Biochemist: The target is a halobacterial output domain-containing protein, with this sequence: MSSENGDVYIMQDEDDEEWVSPTPARDAVVDALTEATDVEADAVEALDAYLDPADLRALLDGERADPLTFTVEGHEVTIDGEGEIQVA

The starting nanobody, numbered sequentially along its chain, is: QVQLQESGGGLVQAGGSLRLSCAASGRTDSTGSMGWFRQAPGKEREFVAAIRLSGGSTNYADSVKGRFTISRDNAKNTVYLQMNSLKPEDTAVYYCAAKRDSSSPLTSVYWGQGTQVTVSS

Structure prediction before any mutation:
């Protein structure tokens, strides 16, 4: 649970002073996929199967401008620098 | 990239005190927040305390208010957790956490490796 190999922990940052429970970014991708498609949550692997975690950290930290696009179970997933996840 | 290193954990009797330290290295900012979470066996990792790096405002979980104090030494990029009046219920692995301020809705969180605190009765 505390291992960060293969994933990035994220949290909401809308001017919050509170620490809202940080969660693996995989969980946000799973939420977006299961909302938009019939993909099962347990079919989604650790995020490093689909992307380089360092690229995601750079994107969310503002060090990278280009969105990240990757494929999960046949669906294209895009994460942008504002943290928005789109599923096609 | 930010690396976090905790220290100061150990075994202590109930009613005792410990001071945890978390040293941050790599790219660090004067903005953002650092804090502490803990995880007992079989339980979810829970928030303990946090401090804003700009302005120094603090926030605590209800279960530790009045007993734990978070503080920061800006010169050393180090955050401390002073834990007083320890109880067996405080037994857990304590993790340092850091995040940057971000203009986007999400931000990444950096974790330390954890340090064990064991409070015997």
């Amino acid at each position: 649970m505390s291992s960060e190999n293969g994933d990035v922990y994220i949290m909401q940052d809308e001017d919050d002073e509170e620490w809202v429970s940080p969660t693996p970014a995989r969980d946000a991708v799973v939420d977006a996929l299961t909302e938009a498609t019939d993909v099962e949550a347990d079919a989604v692997e650790a995020l490093d199967a689909y992307l380089d975690p360092a690229d995601l950290r750079a994107l969310l930290d503002g060090e990278r401008a280009d969105p990240l696009t990757f494929t999960v179970e046949g669906h294209e997933v895009t994460i942008d620098g504002e943290g928005e996840i789109q599923v096609a | 990239q930010v690396q976090l290193q905790e220290s100061g954990g150990g075994l202590v009797q109930a009613g005792g005190s410990l001071r945890l330290s978390c040293a941050a290295s790599g790219r660090t900012d004067s903005t953002g927040s650092m804090g502490w979470f803990r995880q007992a066996p079989g339980k979810e990792r829970e928030f303990v305390a946090a401090i804003r790096l700009s302005g120094g405002s603090t926030n605590y979980a209800d279960s530790v208010k009045g007993r734990f104090t978070i503080s920061r030494d800006n010169a050393k990029n180090t955050v401390y957790l002073q834990m007083n009046s320890l109880k067996p219920e405080d037994t857990a692995v304590y993790y340092c956490a850091a995040k940057r301020d971000s203009s986007s809705p999400l931000t990444s969180v950096y974790w330390g490796q954890g340090t064990q605190v064991t409070v015997s009765s």

Structural biologist: Every structure and binding outcome here comes from computer models of the complex, and none is measured.

Biochemist: Is T107V, in the binder's CDR3, likely to gain or lose affinity?

Structural biologist: Probably neither, so the parent stays. Threonine pairs its backbone with target M11 and rests against D13. The similarly shaped valine pairs with target Y9 and rests against M11, apparently an even trade.

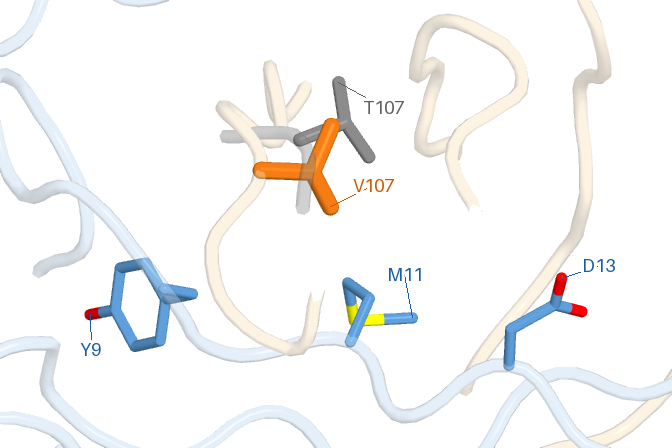
T107V near target Y9, M11 and D13, with the old side chain gray, the new one orange and target residues blue. Here and below, any dashes link polar atoms that lie close in one sampled model; the text follows the consensus of the predictions, so the two can differ.

Biochemist: Does S104V/S108L/V109I, all in CDR3, leave binding unchanged?

Structural biologist: Yes, about unchanged in the prediction, and the parent stays. The pose shifts, and V104 lies against target G83 and E84. L108 trades serine's hydrogen bond to target D61 for packing on G6, R57, L60 and D61, while backbone pairing at binder position 109 moves from target Y9 to D7.

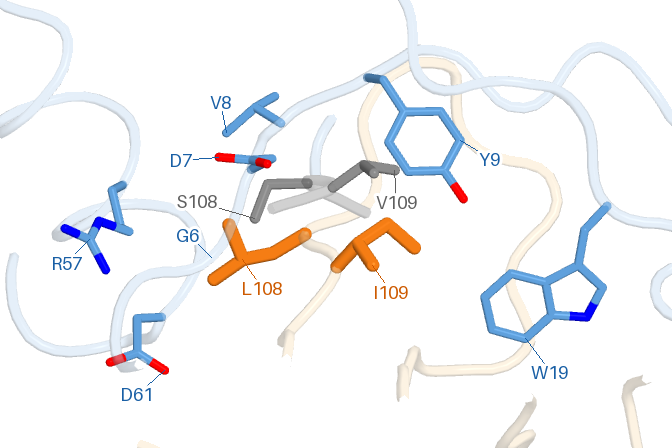
V109I and S108L near target D7, Y9, R57 and D61.

Biochemist: Would A50R/T107V/S108L be worth keeping?

Structural biologist: Yes, predicted binding improves, making this the parent. In a shifted pose, CDR2's R50 keeps alanine's contact with target W19 and reaches the D16 backbone. L108 nestles against target V8, R57, L60 and D61, while V107 makes only glancing contact. Arginine plausibly suits this acidic loop, but no single change can take the credit.

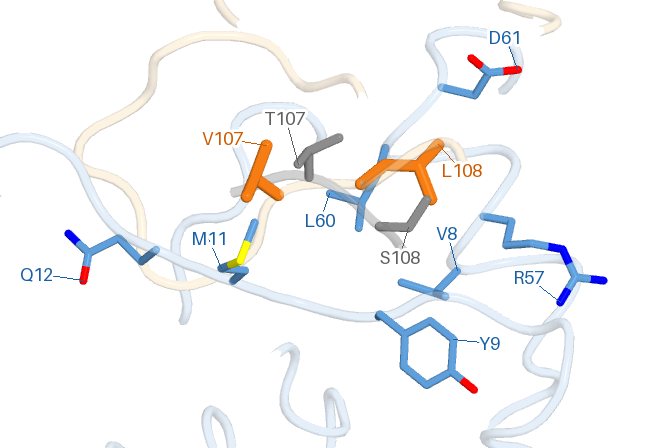
S108L and T107V near target V8, Y9, R57 and L60.

Biochemist: Does K99P/R100K/L106T strengthen binding?

Structural biologist: No, predicted binding is far weaker, with no reliable pose. In the parent's CDR3, K99 lies on target M11 and W19, R100 bonds to the E82 backbone, and L106 sits among I10, A25, A28, L60, I79 and I85. Threonine may fill that greasy pocket poorly, though the other changes could also matter.

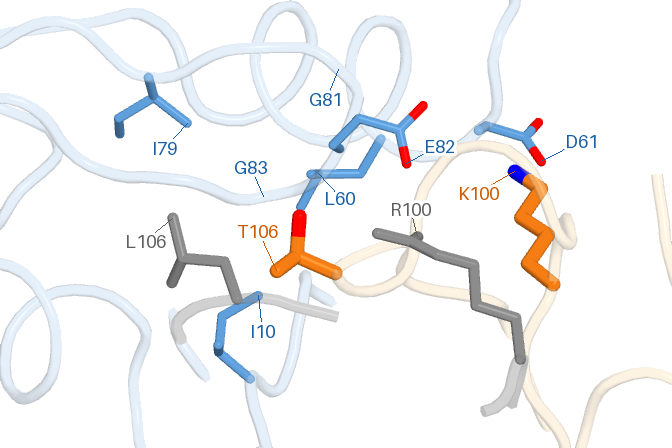
L106T and R100K, overlaid on the parent's pose, near target I10, L60, I79 and E82.

Biochemist: Gain, loss or no change from S102T/S103R/P105I in CDR3?

Structural biologist: A predicted gain, and all three carry forward. The pose shifts: T102's backbone bonds to target Q12, and I105 lies along I10, D13 and E14, whereas proline touched E84 and I85. R103 only brushes target E14 and D15, but binder K99 gains bonds to Q12 and D16. Removing proline may let the loop settle differently.

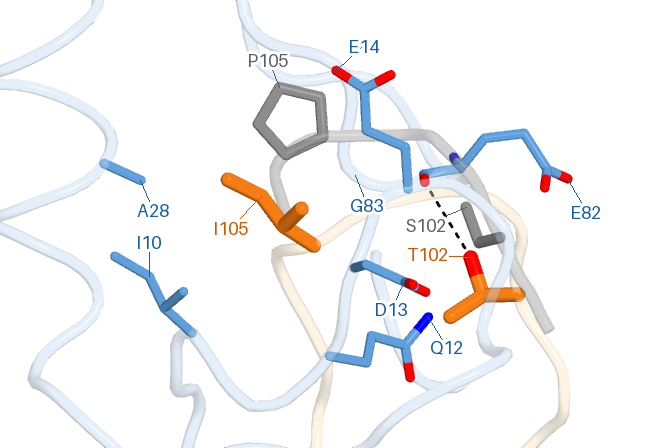
P105I and S102T near target I10, Q12, D13 and E14.

Biochemist: Is R27H/R100N/L106W likely to gain or lose affinity?

Structural biologist: Likely to lose a great deal, and no dependable pose emerges. In the parent, CDR1's R27 forms salt bridges with target D61 and E63, and R100 bonds to the L60 backbone. Two positive charges go, and tryptophan may overfill leucine's pocket.

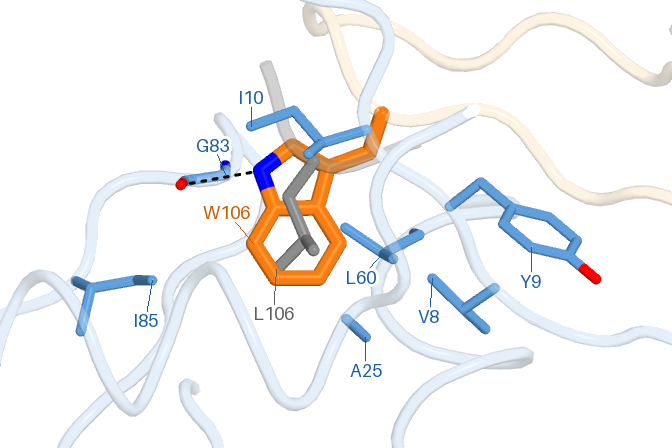
L106W near target V8, A25, L60 and I85.

Biochemist: Does R50E/R100N/L106W leave binding unchanged?

Structural biologist: No, predicted binding falls steeply, again without a trustworthy pose. Glutamate replaces an arginine that bonds to the backbone of target E17, so repulsion is plausible. The R100N/L106W pair shared with the previous round is also suspect, but its effects cannot be separated.

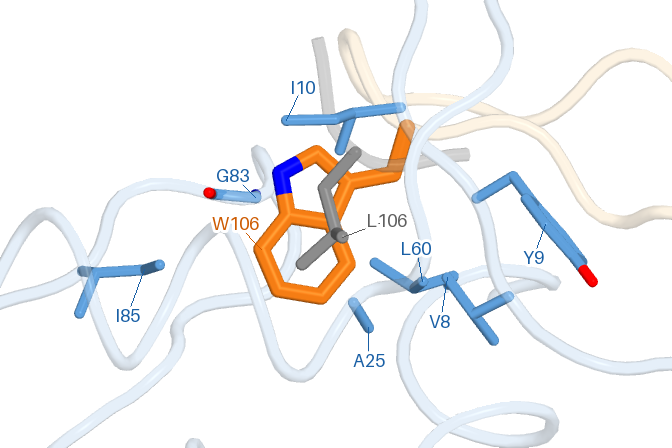
L106W near target I10, A25, G83 and I85.

Biochemist: Would R50A/T102S/I105R be worth keeping?

Structural biologist: No, modeled binding declines. A50 still touches target W19 but loses the bond to E17, and S102 loses the one to Q12. R105 leaves target I10, D13 and E14 for A28 and a salt bridge with E35, which apparently does not compensate.

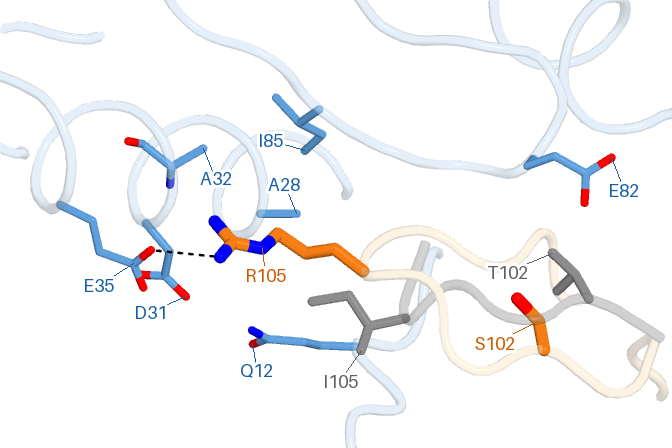
I105R and T102S near target Q12, A28, E35 and E82.

Biochemist: Does S104G strengthen binding?

Structural biologist: Yes, predicted binding strengthens, and this becomes the parent. Serine's side chain bonds to the backbone of target E82 and G83. Glycine keeps the backbone bond to target Q12 and pairs directly with E82's backbone, while binder R103 now pairs with target D15. Glycine's smallness and flexibility probably allow a closer fit.

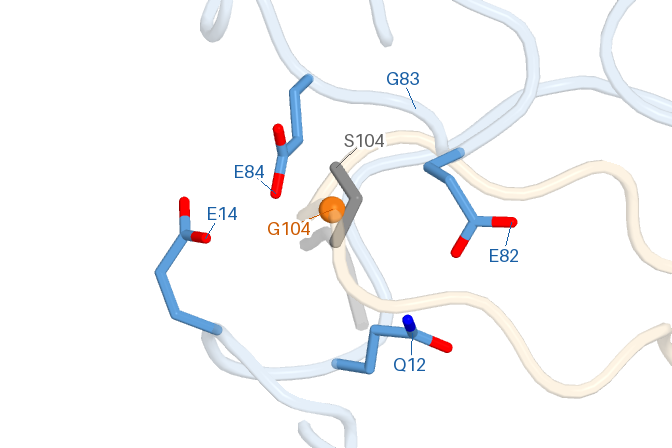
S104G near target Q12, E82 and G83.

Biochemist: Gain, loss or no change from T102P/R103K/L108Y?

Structural biologist: A large predicted loss. P102, lacking an amide hydrogen, loses the backbone bond to target Q12. K103 still touches target E82 but lacks arginine's salt bridges to E82 and E84. Y108 adds a bond to target G6 while giving up D7 and D61. Any of these could contribute.

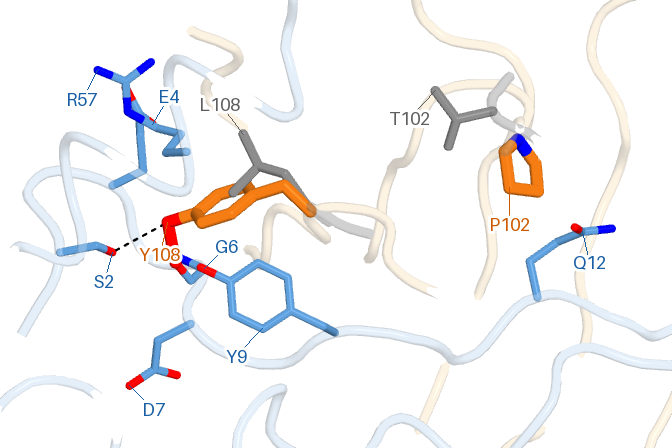
L108Y and T102P near target G6, D7, Q12 and R57.

Biochemist: Is R100E/T102Y/V107W likely to gain or lose affinity?

Structural biologist: Likely to lose heavily, and the pose is too uncertain to read. The parent's R100 bonds to the backbones of target L60 and G81 beside D61, where glutamate could be repelled. The two aromatic rings may also crowd target Q12, which both T102 and V107 contact.

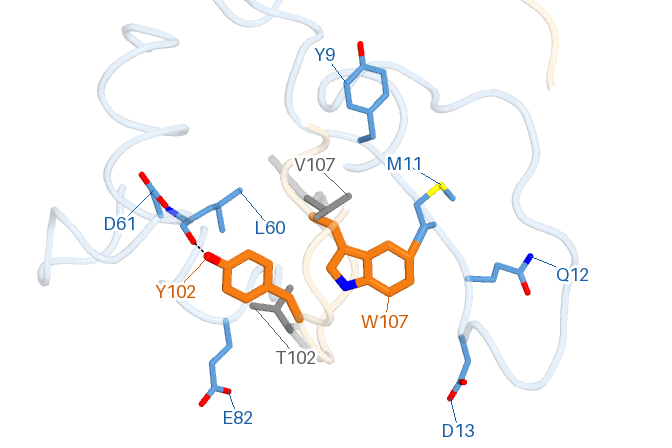
V107W and T102Y near target Y9, M11, Q12 and E82.

Biochemist: Does S30G/S33W/I105W leave binding unchanged?

Structural biologist: No, predicted binding drops sharply. In CDR1, S30 has little contact to lose, and W33 touches target W19 as serine does. W105 adds backbone pairing with target M11 but loses isoleucine's packing on D13, E14 and A28. Binder F37 also leaves target M11 and P22, so added bulk may disturb the fit.

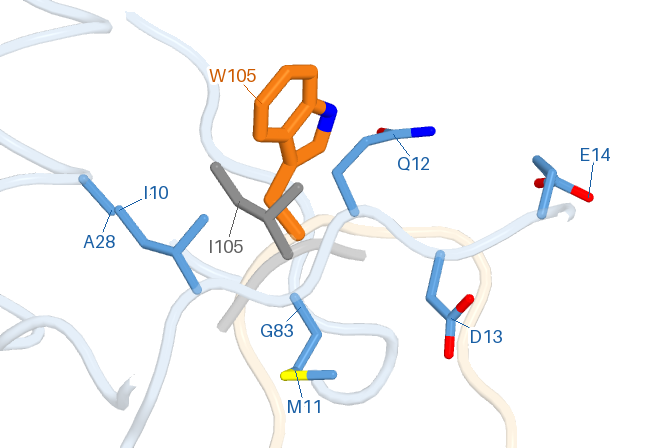
I105W near target M11, D13, A28 and G83.

Biochemist: Would K99L be worth keeping?

Structural biologist: No, expected binding is far poorer. Lysine lays its carbon chain on target M11 and W19, hydrogen-bonds to Q12 and forms a salt bridge with D16. Leucine only grazes M11, and binder R52 loses D16 too. The position seems to need both reach and charge.

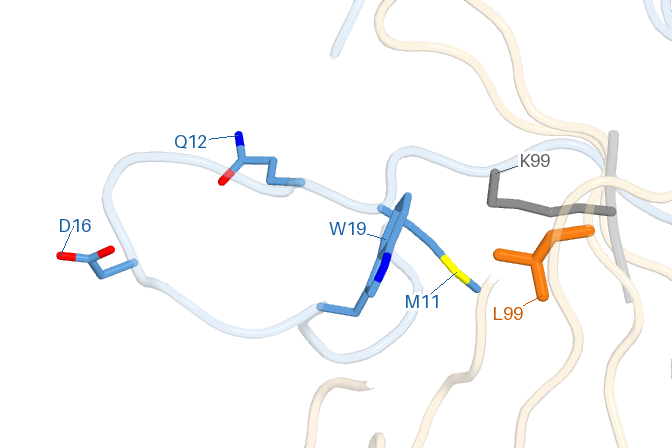
K99L near target M11, Q12, D16 and W19.

Biochemist: Does G104P strengthen binding?

Structural biologist: No, it is predicted to weaken greatly, with no convincing pose. Glycine's backbone bonds to target Q12 and E82, and proline's rigid ring and missing amide hydrogen probably disrupt that arrangement.

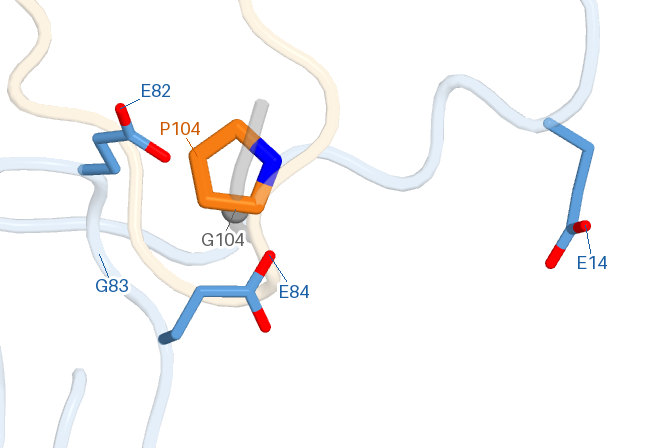
G104P near target E14, E82, G83 and E84.

Biochemist: Gain, loss or no change from G104V?

Structural biologist: A large predicted loss, also without a credible pose. A branched side chain probably cannot fit where glycine meets target E82. Valine is tolerated in the earlier S104V/S108L/V109I round, so the restriction seems specific to the present loop arrangement.

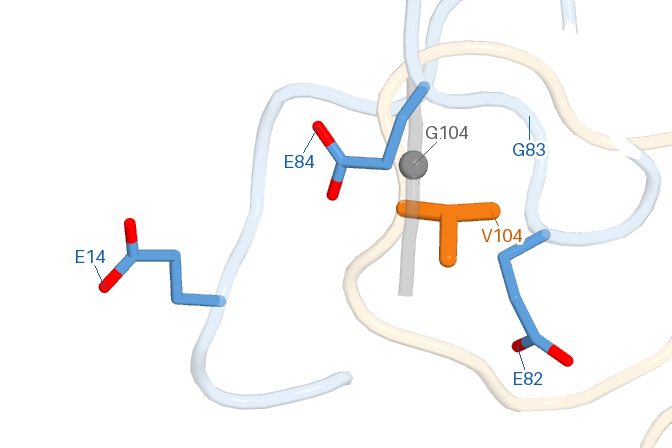
G104V near target E82, G83 and E84.

Biochemist: Is L106N likely to gain or lose affinity?

Structural biologist: Likely to lose a lot. Leucine packs among target V8, A25, A28, I79 and I85. In a shifted pose, asparagine abandons these, touches I10 and bonds to the E82 and G83 backbones. This isolated change suggests that polar bonds cannot replace the hydrophobic filling.

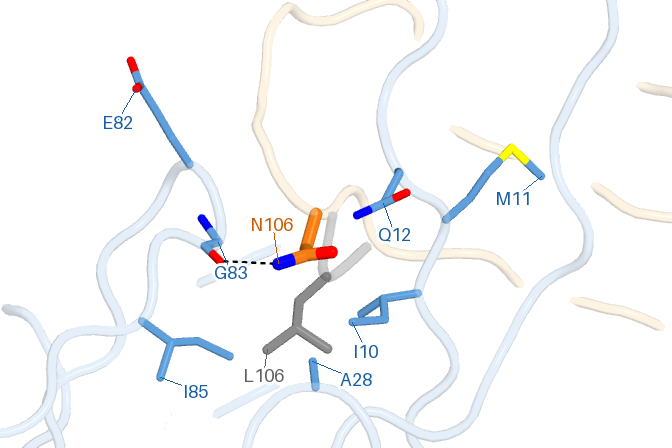
L106N near target I10, A28, G83 and I85.

Biochemist: Does G104D/V109I/Y110E leave binding unchanged?

Structural biologist: No, computed binding goes far down. D104 loses glycine's backbone bonds and puts an acid against target E82. I109 keeps valine's contacts and adds target P22. E110 gains a salt bridge to target R57 but loses tyrosine's contacts with E4, N5, G6 and D61. Given the other results at 104, aspartate is a reasonable suspect.

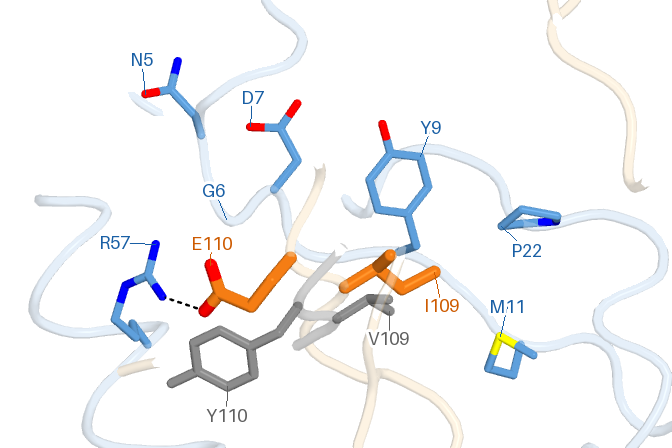
V109I and Y110E near target G6, D7, Y9 and R57.

Biochemist: Which design comes out best, and what does this target want?

Structural biologist: The best carries A50R/S102T/S103R/S104G/P105I/T107V/S108L, with a confidently modeled interface and far better predicted binding than the start: QVQLQESGGGLVQAGGSLRLSCAASGRTDSTGSMGWFRQAPGKEREFVARIRLSGGSTNYADSVKGRFTISRDNAKNTVYLQMNSLKPEDTAVYYCAAKRDTRGILVLVYWGQGTQVTVSS

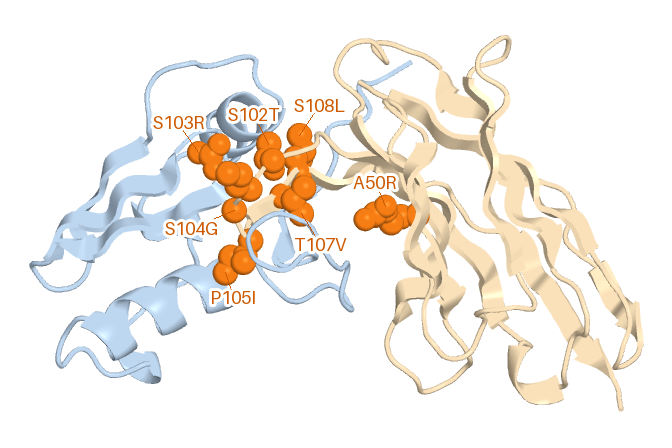
The whole final complex, target pale blue and binder pale orange, with side chains that differ from the start as orange spheres.

Structural biologist: The predictions favor an interface carried by CDR3, with the clearest evidence for lysine at 99, glycine at 104 and leucine at 106. Binder V107 and V109 pair backbones with the target's D7–Y9 strand, flanked by hydrophobic I105 and L108, while framework F37, F47 and W111 cover the patch formed by target Y9, M11, W19 and P22.

Around this core, the models favor binder arginines at 27, 50, 52, 100 and 103, facing a largely acidic surface, though none is tested alone. They argue against a polar residue at 106, an uncharged one at 99, and proline or valine at 104 in this pose. Less certainly, because those changes come in groups, they also disfavor added acids and bulky aromatics within CDR3.